Scientist: The target is the sulfur carrier protein ThiS from Veillonella: MDLIVNGEPKHVVGKQLHLVLDELGYSGKHFVVELNGEILSKEAYTTTKLTAADRLEIVSFVGGG

The starting binder is a nanobody: QWQLVESGGGLVQAGGSLRLSCTASGFTFSDYRMAWYRQTAGNEREWVAFINLRSNTAYAKSVKGRFTISRDNAKNTVYLQMNSLKPEDTAVYYCATVEIPGVGRDEQHWGQGTPVTVSS

Here is the predicted structure of the unmutated complex.
Amino acid sequence: MDLIVNGEPKHVVGKQLHLVLDELGYSGKHFVVELNGEILSKEAYTTTKLTAADRLEIVSFVGGG
Amino acid sequence: QWQLVESGGGLVQAGGSLRLSCTASGFTFSDYRMAWYRQTAGNEREWVAFINLRSNTAYAKSVKGRFTISRDNAKNTVYLQMNSLKPEDTAVYYCATVEIPGVGRDEQHWGQGTPVTVSS
Repeated sequence: MDLIVNGEPKHVVGKQLHLVLDELGYSGKHFVVELNGEILSKEAYTTTKLTAADRLEIVSFVGGG
Repeated sequence: QWQLVESGGGLVQAGGSLRLSCTASGFTFSDYRMAWYRQTAGNEREWVAFINLRSNTAYAKSVKGRFTISRDNAKNTVYLQMNSLKPEDTAVYYCATVEIPGVGRDEQHWGQGTPVTVSS
């Protein structure tokens, strides 16, 4: 299915959030996920099903500015 | 000219509380995600708290349950309520805009910082 990830179209095979994050290369700590403008807790990653044209904003917090 | 100005820092005893403010000017504040960072001498700035456009929040593990970020778009202000303060929270605290790669805004705007000292 096709999602919008950080403002760009992305094609993904998975339909659950945690699998899609793995598919896109997001792992470990230090990021926050917004689904259609709502921040999701990490507990919701395994229970959240995505649909076509969903918007993911993945916000990374690395050290240093 | 954009500007972010932090205030509310100071000296406080361990277990005490402080409320930091960050007032924005020169840009449309409600269009930006905001965060607080902190920095100790000789170290990189570390992320503390985040608030998005819909006022949803996230926190670093070290402060979760003790700190609360909030925003007032009418006053162009983001706040950090810091409770149960520890000496390890001693740092200069900065507010900043948060950028998402590929979404039209590539510069992160920073304030000058407000120092917080927590004595034991």

With residues numbered sequentially along each chain, how does it sit?

Colleague: All structures and outcomes here are computed predictions, not measurements. The binder lies across the target's strands. Its CDR1 residue Arg33 forms a salt bridge with target Glu34, while CDR2 follows the target loop from Gly37 to Ile39. Binder Trp47, Phe50 and Val98 gather around target Phe61, and Ile100 in CDR3 rests on target Asn6 and Val59.

Scientist: What does the replacement Asp106Leu in CDR3 do?

Colleague: The prediction stays about level. Neither side chain holds a lasting contact with the target, and binder Val98 loses touch with target Phe61. The starting design remains the running best.

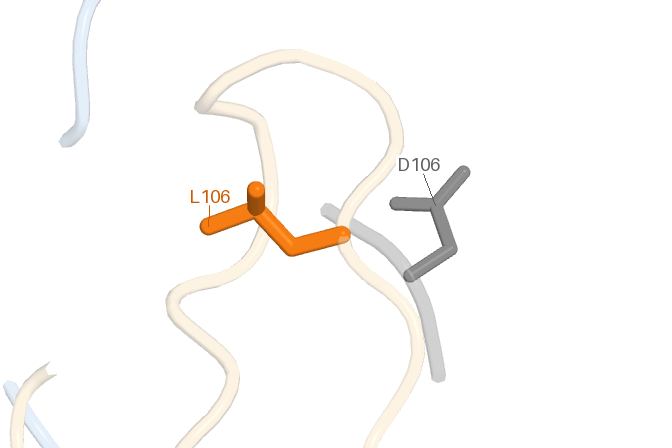
Asp106Leu, with the old side chain gray and the new one orange; target residues, blue in close-ups, are too distant to appear. The close-ups each come from a single predicted structure, whose polar contacts are dashed; some don't hold up in repeat predictions, and the text doesn't count them.

Scientist: And Asn52Lys in CDR2?

Colleague: It comes out behind in the prediction. Asn52 nestles against target Glu34 and Ile39, hydrogen bonding to Glu34 and the Gly37 backbone. The lysine variant has no reliable placement. Its charge might suit glutamate, but it is probably too long for this spot.

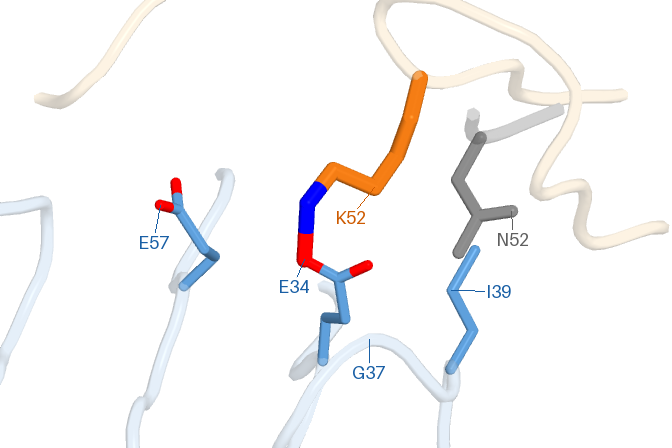
Asn52Lys beside target Glu34, Gly37, Ile39 and Glu57.

Scientist: What about Ala58Val in CDR2, with Ile100Thr and Gly102Ser in CDR3?

Colleague: The modelled interaction is essentially unchanged. Val58 keeps alanine's contact with target Val32 and adds Ile39. Thr100 gives up target Asn6 and Val59, although binder Pro101 now leans on Asn6, which position 102 still only grazes. Gains and losses may cancel, and nothing is kept.

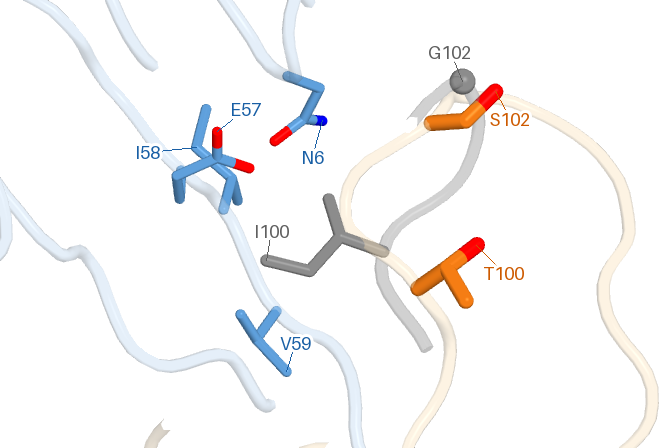
Ile100Thr and Gly102Ser near target Asn6, Glu57, Ile58 and Val59.

Scientist: How does a step with Phe50Ile, Asn52Gly and Val103Trp fare?

Colleague: It falls far behind in the prediction, without a dependable pose. It removes both Asn52's hydrogen bonds and the CDR2 ring covering target Val32, Ile39, Val59 and Phe61. It also enlarges a CDR3 residue that only brushes target Asn6. These effects cannot be separated.

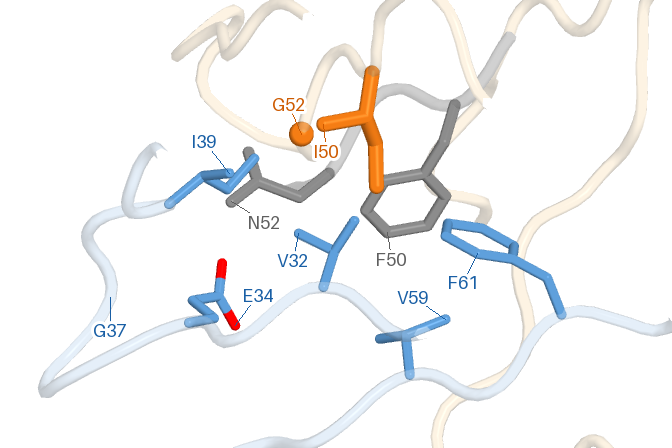
Phe50Ile and Asn52Gly among target Val32, Glu34, Ile39, Val59 and Phe61.

Scientist: And Asn52Glu with Ile100Gln?

Colleague: The modelled interaction gets much weaker, and the pose is uncertain. Glu52 would put a negative charge beside target Glu34, and Gln100 a polar group against target Val59. Either could hurt.

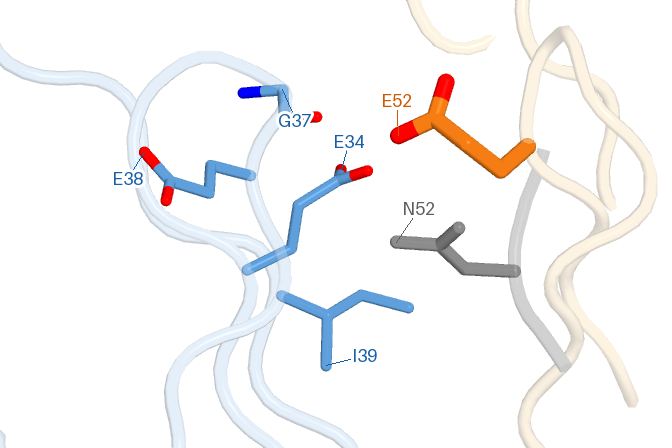
Asn52Glu beside target Glu34, Gly37, Glu38 and Ile39.

Scientist: What happens with Arg54Asn and Asn56Tyr, both in CDR2?

Colleague: They roughly tie with the running best in the prediction and are not kept. Position 54 trades a salt bridge with target Glu38 for a hydrogen bond to the Gly37 backbone. Tyr56 lies against target Glu38 and Ile39 but lacks asparagine's bond to the Ile39 backbone.

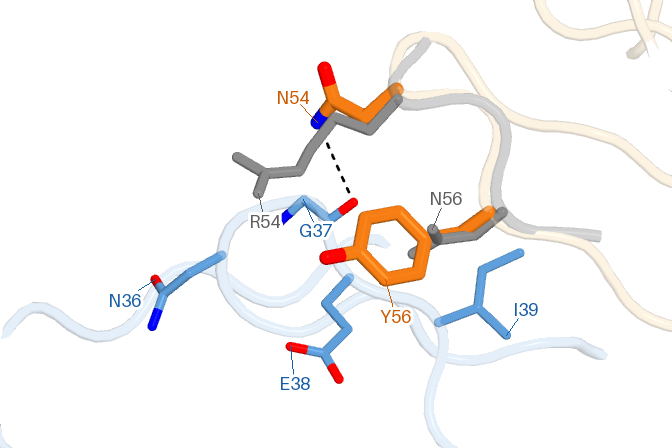
Asn56Tyr and Arg54Asn along target Asn36 to Ile39.

Scientist: Ala58Ile with Pro101Ile?

Colleague: The prediction hardly moves. Ile58 reaches target Phe61 as well as Val32, while position 101 still only skims the surface. Meanwhile binder Phe50 loses target Val32, and binder Ile100 loses target Val59, so the added bulk seems just to redistribute packing. The starting design stays.

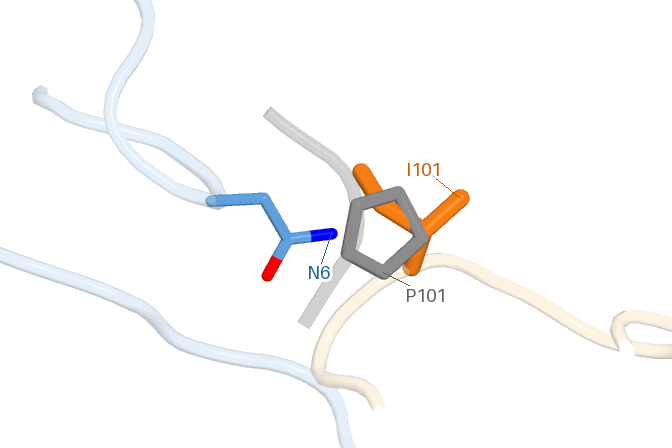
Pro101Ile near target Asn6.

Scientist: How about Asn52Gly with Gly102Phe?

Colleague: That pair comes out far behind in the prediction, with no trustworthy placement. Glycine cannot make Asn52's side-chain bonds, and phenylalanine may crowd CDR3 near target Asn6. Every replacement of Asn52 so far accompanies a setback, suggesting that its small amide fits, though only lysine is tested alone.

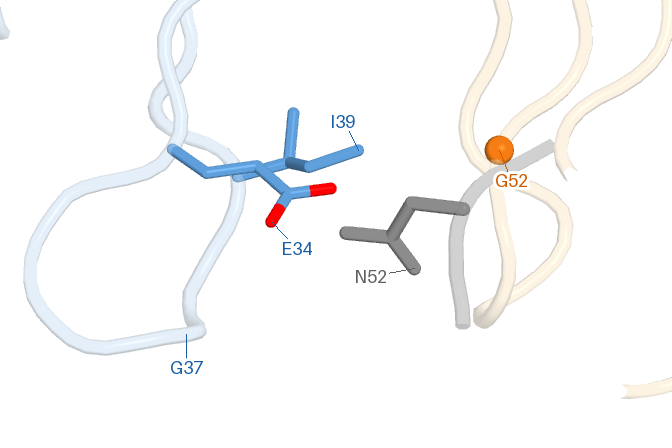
Asn52Gly beside target Glu34, Gly37 and Ile39.

Scientist: What do Asn56Gln and Val98Ile do?

Colleague: The modelled interaction gets stronger, making this the running best. Gln56 keeps its packing and backbone bond with target Ile39, and its extra length brings packing and a hydrogen bond to target Glu38. Ile98 touches target Phe61 as valine does, while binder Asn52 loses its bond to target Gly37. The reach to Glu38 is a plausible cause, but neither replacement is isolated.

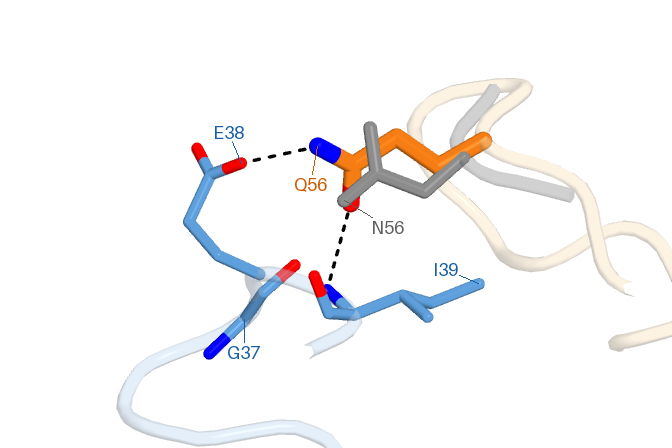
Asn56Gln beside target Gly37, Glu38 and Ile39.

Scientist: And Pro101Leu, Asp106Leu and Gln108Tyr, all in CDR3?

Colleague: They come out ahead in the prediction and are carried forward. Two previously unengaged positions join in: Leu106 settles on target Val59 and Ser60, and Tyr108 hydrogen bonds to the Ser60 backbone. Leu101 stays peripheral. Binder Ile98, Gly102 and Val103 gain contacts with target Val59, Asn6 and Val5 respectively, although binder Arg33 loses a salt bridge to target Glu57. Since Asp106Leu alone is neutral in the starting design, any benefit from it seems to depend on its neighbours.

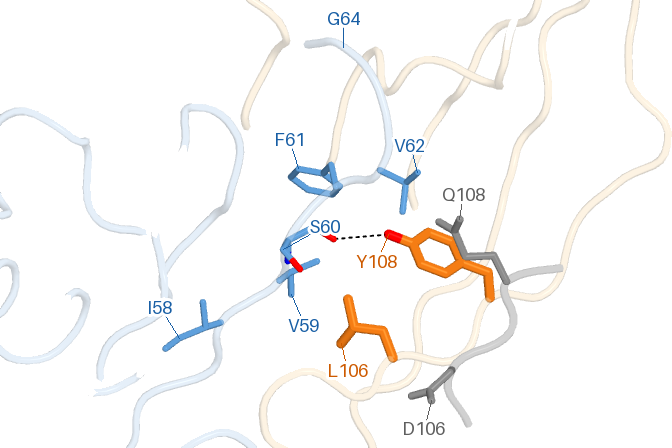
Gln108Tyr and Asp106Leu along target Ile58 to Val62 and Gly64.

Scientist: What about Arg33Met, Arg54Thr and Gly104Trp?

Colleague: The modelled interaction gets far weaker, with no settled pose. The two arginines' salt bridges to target Glu34 and Glu38 become impossible. Tryptophan may also disturb CDR3 where the Gly104 backbone bonds to target Tyr26.

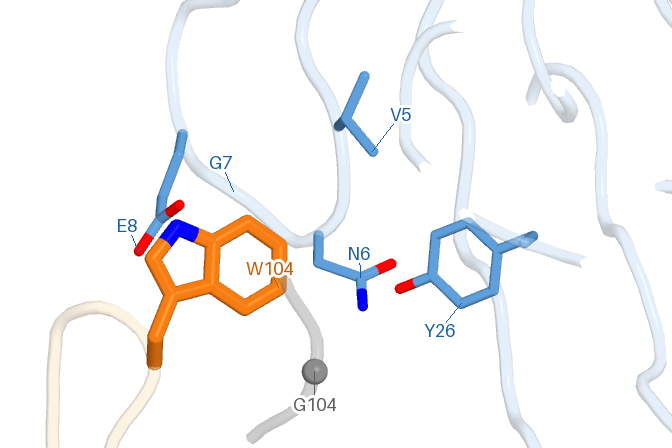
Gly104Trp, laid onto the earlier design's pose, near target Val5 to Glu8 and Tyr26.

Scientist: Suppose the step is Arg33Lys, Leu101Ile and Leu106Arg.

Colleague: It lands far behind in the prediction and cannot be placed reliably. Lysine keeps the charge facing target Glu34 but lacks arginine's reach and forked tip. Arg106 puts a charge where leucine covers target Val59, while position 101 has little contact to lose. The cause remains open.

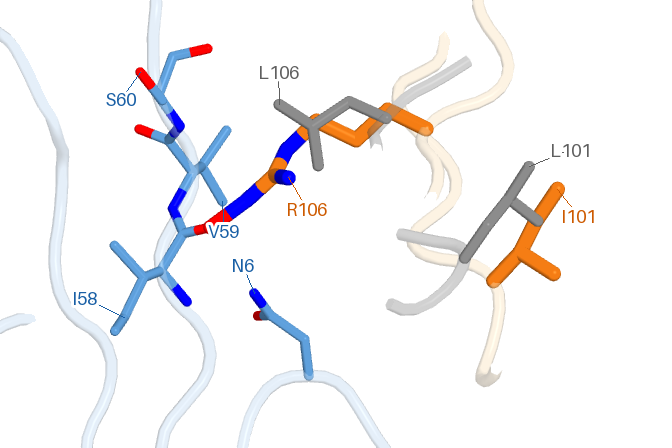
Leu106Arg and Leu101Ile near target Asn6, Ile58, Val59 and Ser60.

Scientist: And Arg33Gly alone?

Colleague: The modelled interaction gets much weaker, again without a credible pose. This isolates position 33 and suggests that its salt bridge to target Glu34 is an anchor, though glycine might also loosen CDR1.

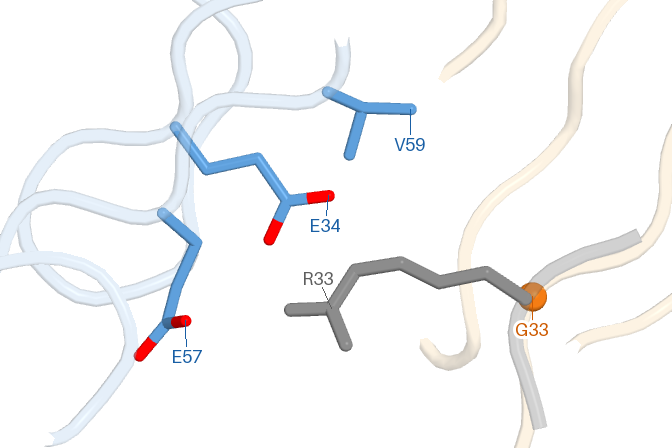
Arg33Gly, laid onto the earlier design's pose, near target Glu34, Glu57 and Val59.

Scientist: What does Ser55Gly in CDR2 change?

Colleague: Next to nothing in the prediction, and it is not kept. Neither residue engages the target consistently.

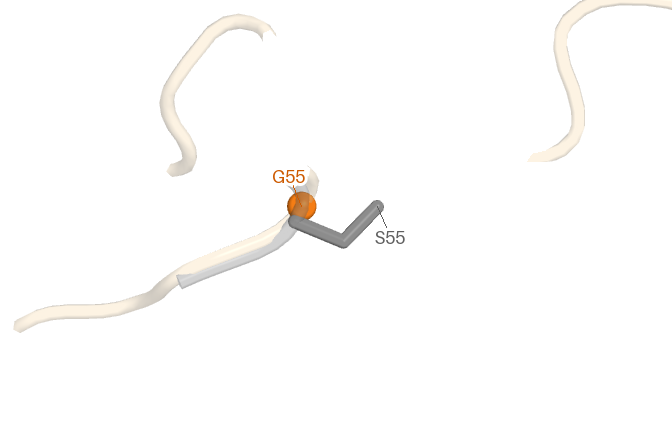
Ser55Gly, with no target residue close enough to draw.

Scientist: And Met34Glu in CDR1?

Colleague: It comes out far ahead in the prediction and becomes the running best. Binder position 34 makes no stable target contact as either residue. Elsewhere, binder Ile100 and Val103 lose their packing against target Glu57 and Tyr26 respectively. The contacts do not explain this gain.

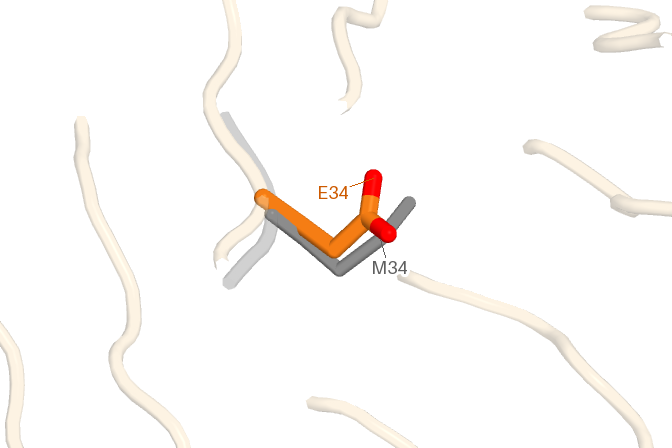
Met34Glu in the binder, with no target residue close enough to draw.

Scientist: How do Arg54Gln, Ile100His and Val103Asn fare?

Colleague: The modelled interaction gets far weaker. Gln54 loses the salt bridge to target Glu38, and binder Gln56 loses its hydrogen bond there too. His100 bonds to target Glu57 but leaves Val59. Asn103 gives up the packing against target Val5 and the backbone bond to Glu8. New contacts, including a backbone bond between binder Gly104 and target Asn6, apparently cannot compensate.

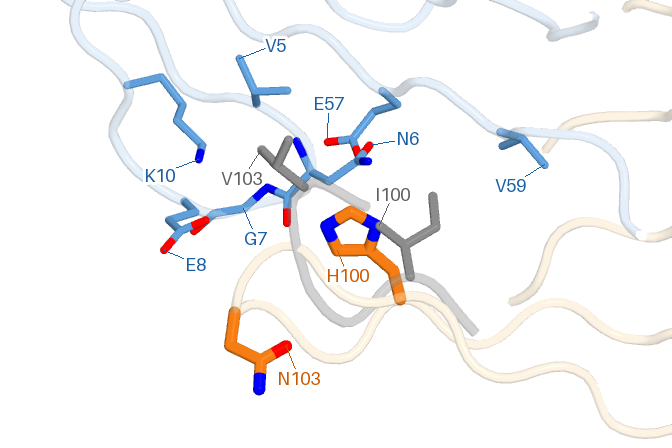
Ile100His and Val103Asn near target Val5, Asn6, Glu8, Glu57 and Val59.

Scientist: What about Gly102Asn with Arg105Asn in CDR3?

Colleague: This step comes out behind in the prediction. Asn102 preserves glycine's backbone bond to target Asn6 and adds contact with Glu8, but Asn105 loses arginine's salt bridge to that same glutamate. The missing charge pair is the likelier cause, though it is not isolated.

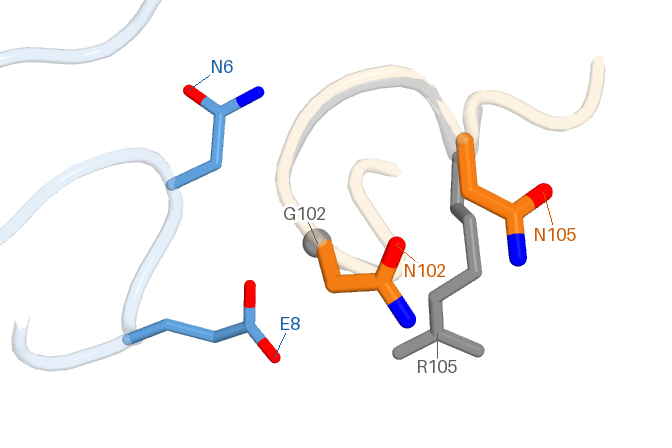
Gly102Asn and Arg105Asn beside target Asn6 and Glu8.

Scientist: And Arg33Met by itself?

Colleague: The prediction puts it far behind. Arginine pairs with target Glu34 and lies against Glu57, whereas methionine only grazes them and Val59. Binder Arg54 and Ile100 also lose packing against target Gly37 and Val59 respectively. A long side chain without the charge appears insufficient.

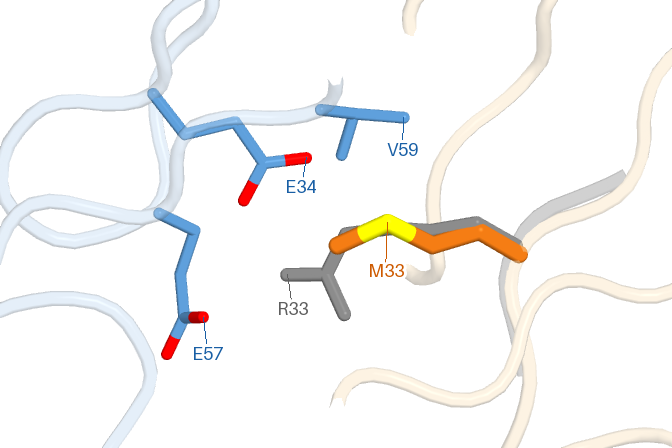
Arg33Met near target Glu34, Glu57 and Val59.

Scientist: What happens with Gln56Ser, Leu106Asn and Tyr108Trp?

Colleague: The modelled interaction gets much weaker. Ser56 holds target Ile39 but no longer reaches Glu38. Asn106 still touches target Val59 and bonds to the Ser60 backbone, while Trp108 rests on Ser60 without tyrosine's hydrogen bond or its contact with target Val62. The binder's framework residues Tyr37 and Glu44 also lose their bonds to the backbone of target Val62 and Gly64, suggesting a looser hold on the target's tail.

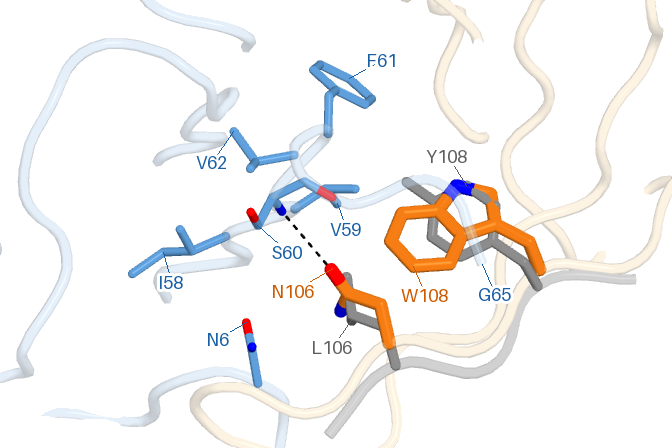
Leu106Asn and Tyr108Trp near target Asn6 and Ile58 to Val62.

Scientist: Which design is best overall?

Colleague: The one carrying Met34Glu, Asn56Gln, Val98Ile, Pro101Leu, Asp106Leu and Gln108Tyr: QWQLVESGGGLVQAGGSLRLSCTASGFTFSDYREAWYRQTAGNEREWVAFINLRSQTAYAKSVKGRFTISRDNAKNTVYLQMNSLKPEDTAVYYCATIEILGVGRLEYHWGQGTPVTVSS

It comes out far ahead of the start in the prediction, with a confidently modelled interface.

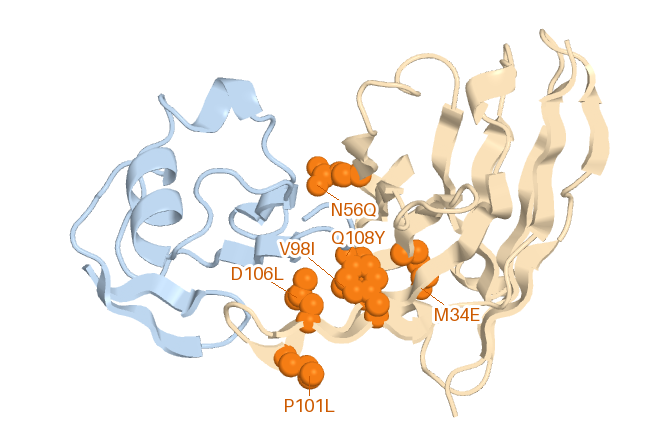
The final complex, with the target pale blue, the binder pale orange and side chains that differ from the start as orange spheres.

Scientist: So what does this target want from a binder?

Colleague: The predictions favor positive charges facing its glutamates. The clearest case is binder Arg33 against target Glu34. Binder Arg54 and Arg105, facing target Glu38 and Glu8, have support only from combined replacements, and Arg54 can go without predicted cost in one pairing. Along the target loop from Gly37 to Ile39, the favored binder residues are a short amide at 52 and a longer one at 56.

They also favor hydrophobic cover for target Val32, Ile39, Val59 and Phe61, supplied by binder Trp47, Phe50, Ile98, Ile100 and Leu106. Binder Tyr37, Glu44 and Tyr108 hydrogen bond to the target backbone between Ser60 and Gly64. Glutamate at binder position 34 is strongly favored, for reasons the contacts leave unclear.

The predictions argue against replacing binder Arg33 or Asn52, and against combinations that strip several salt bridges or hydrogen bonds at once. Extra bulk at binder position 58 brings no evident benefit in the combinations tried.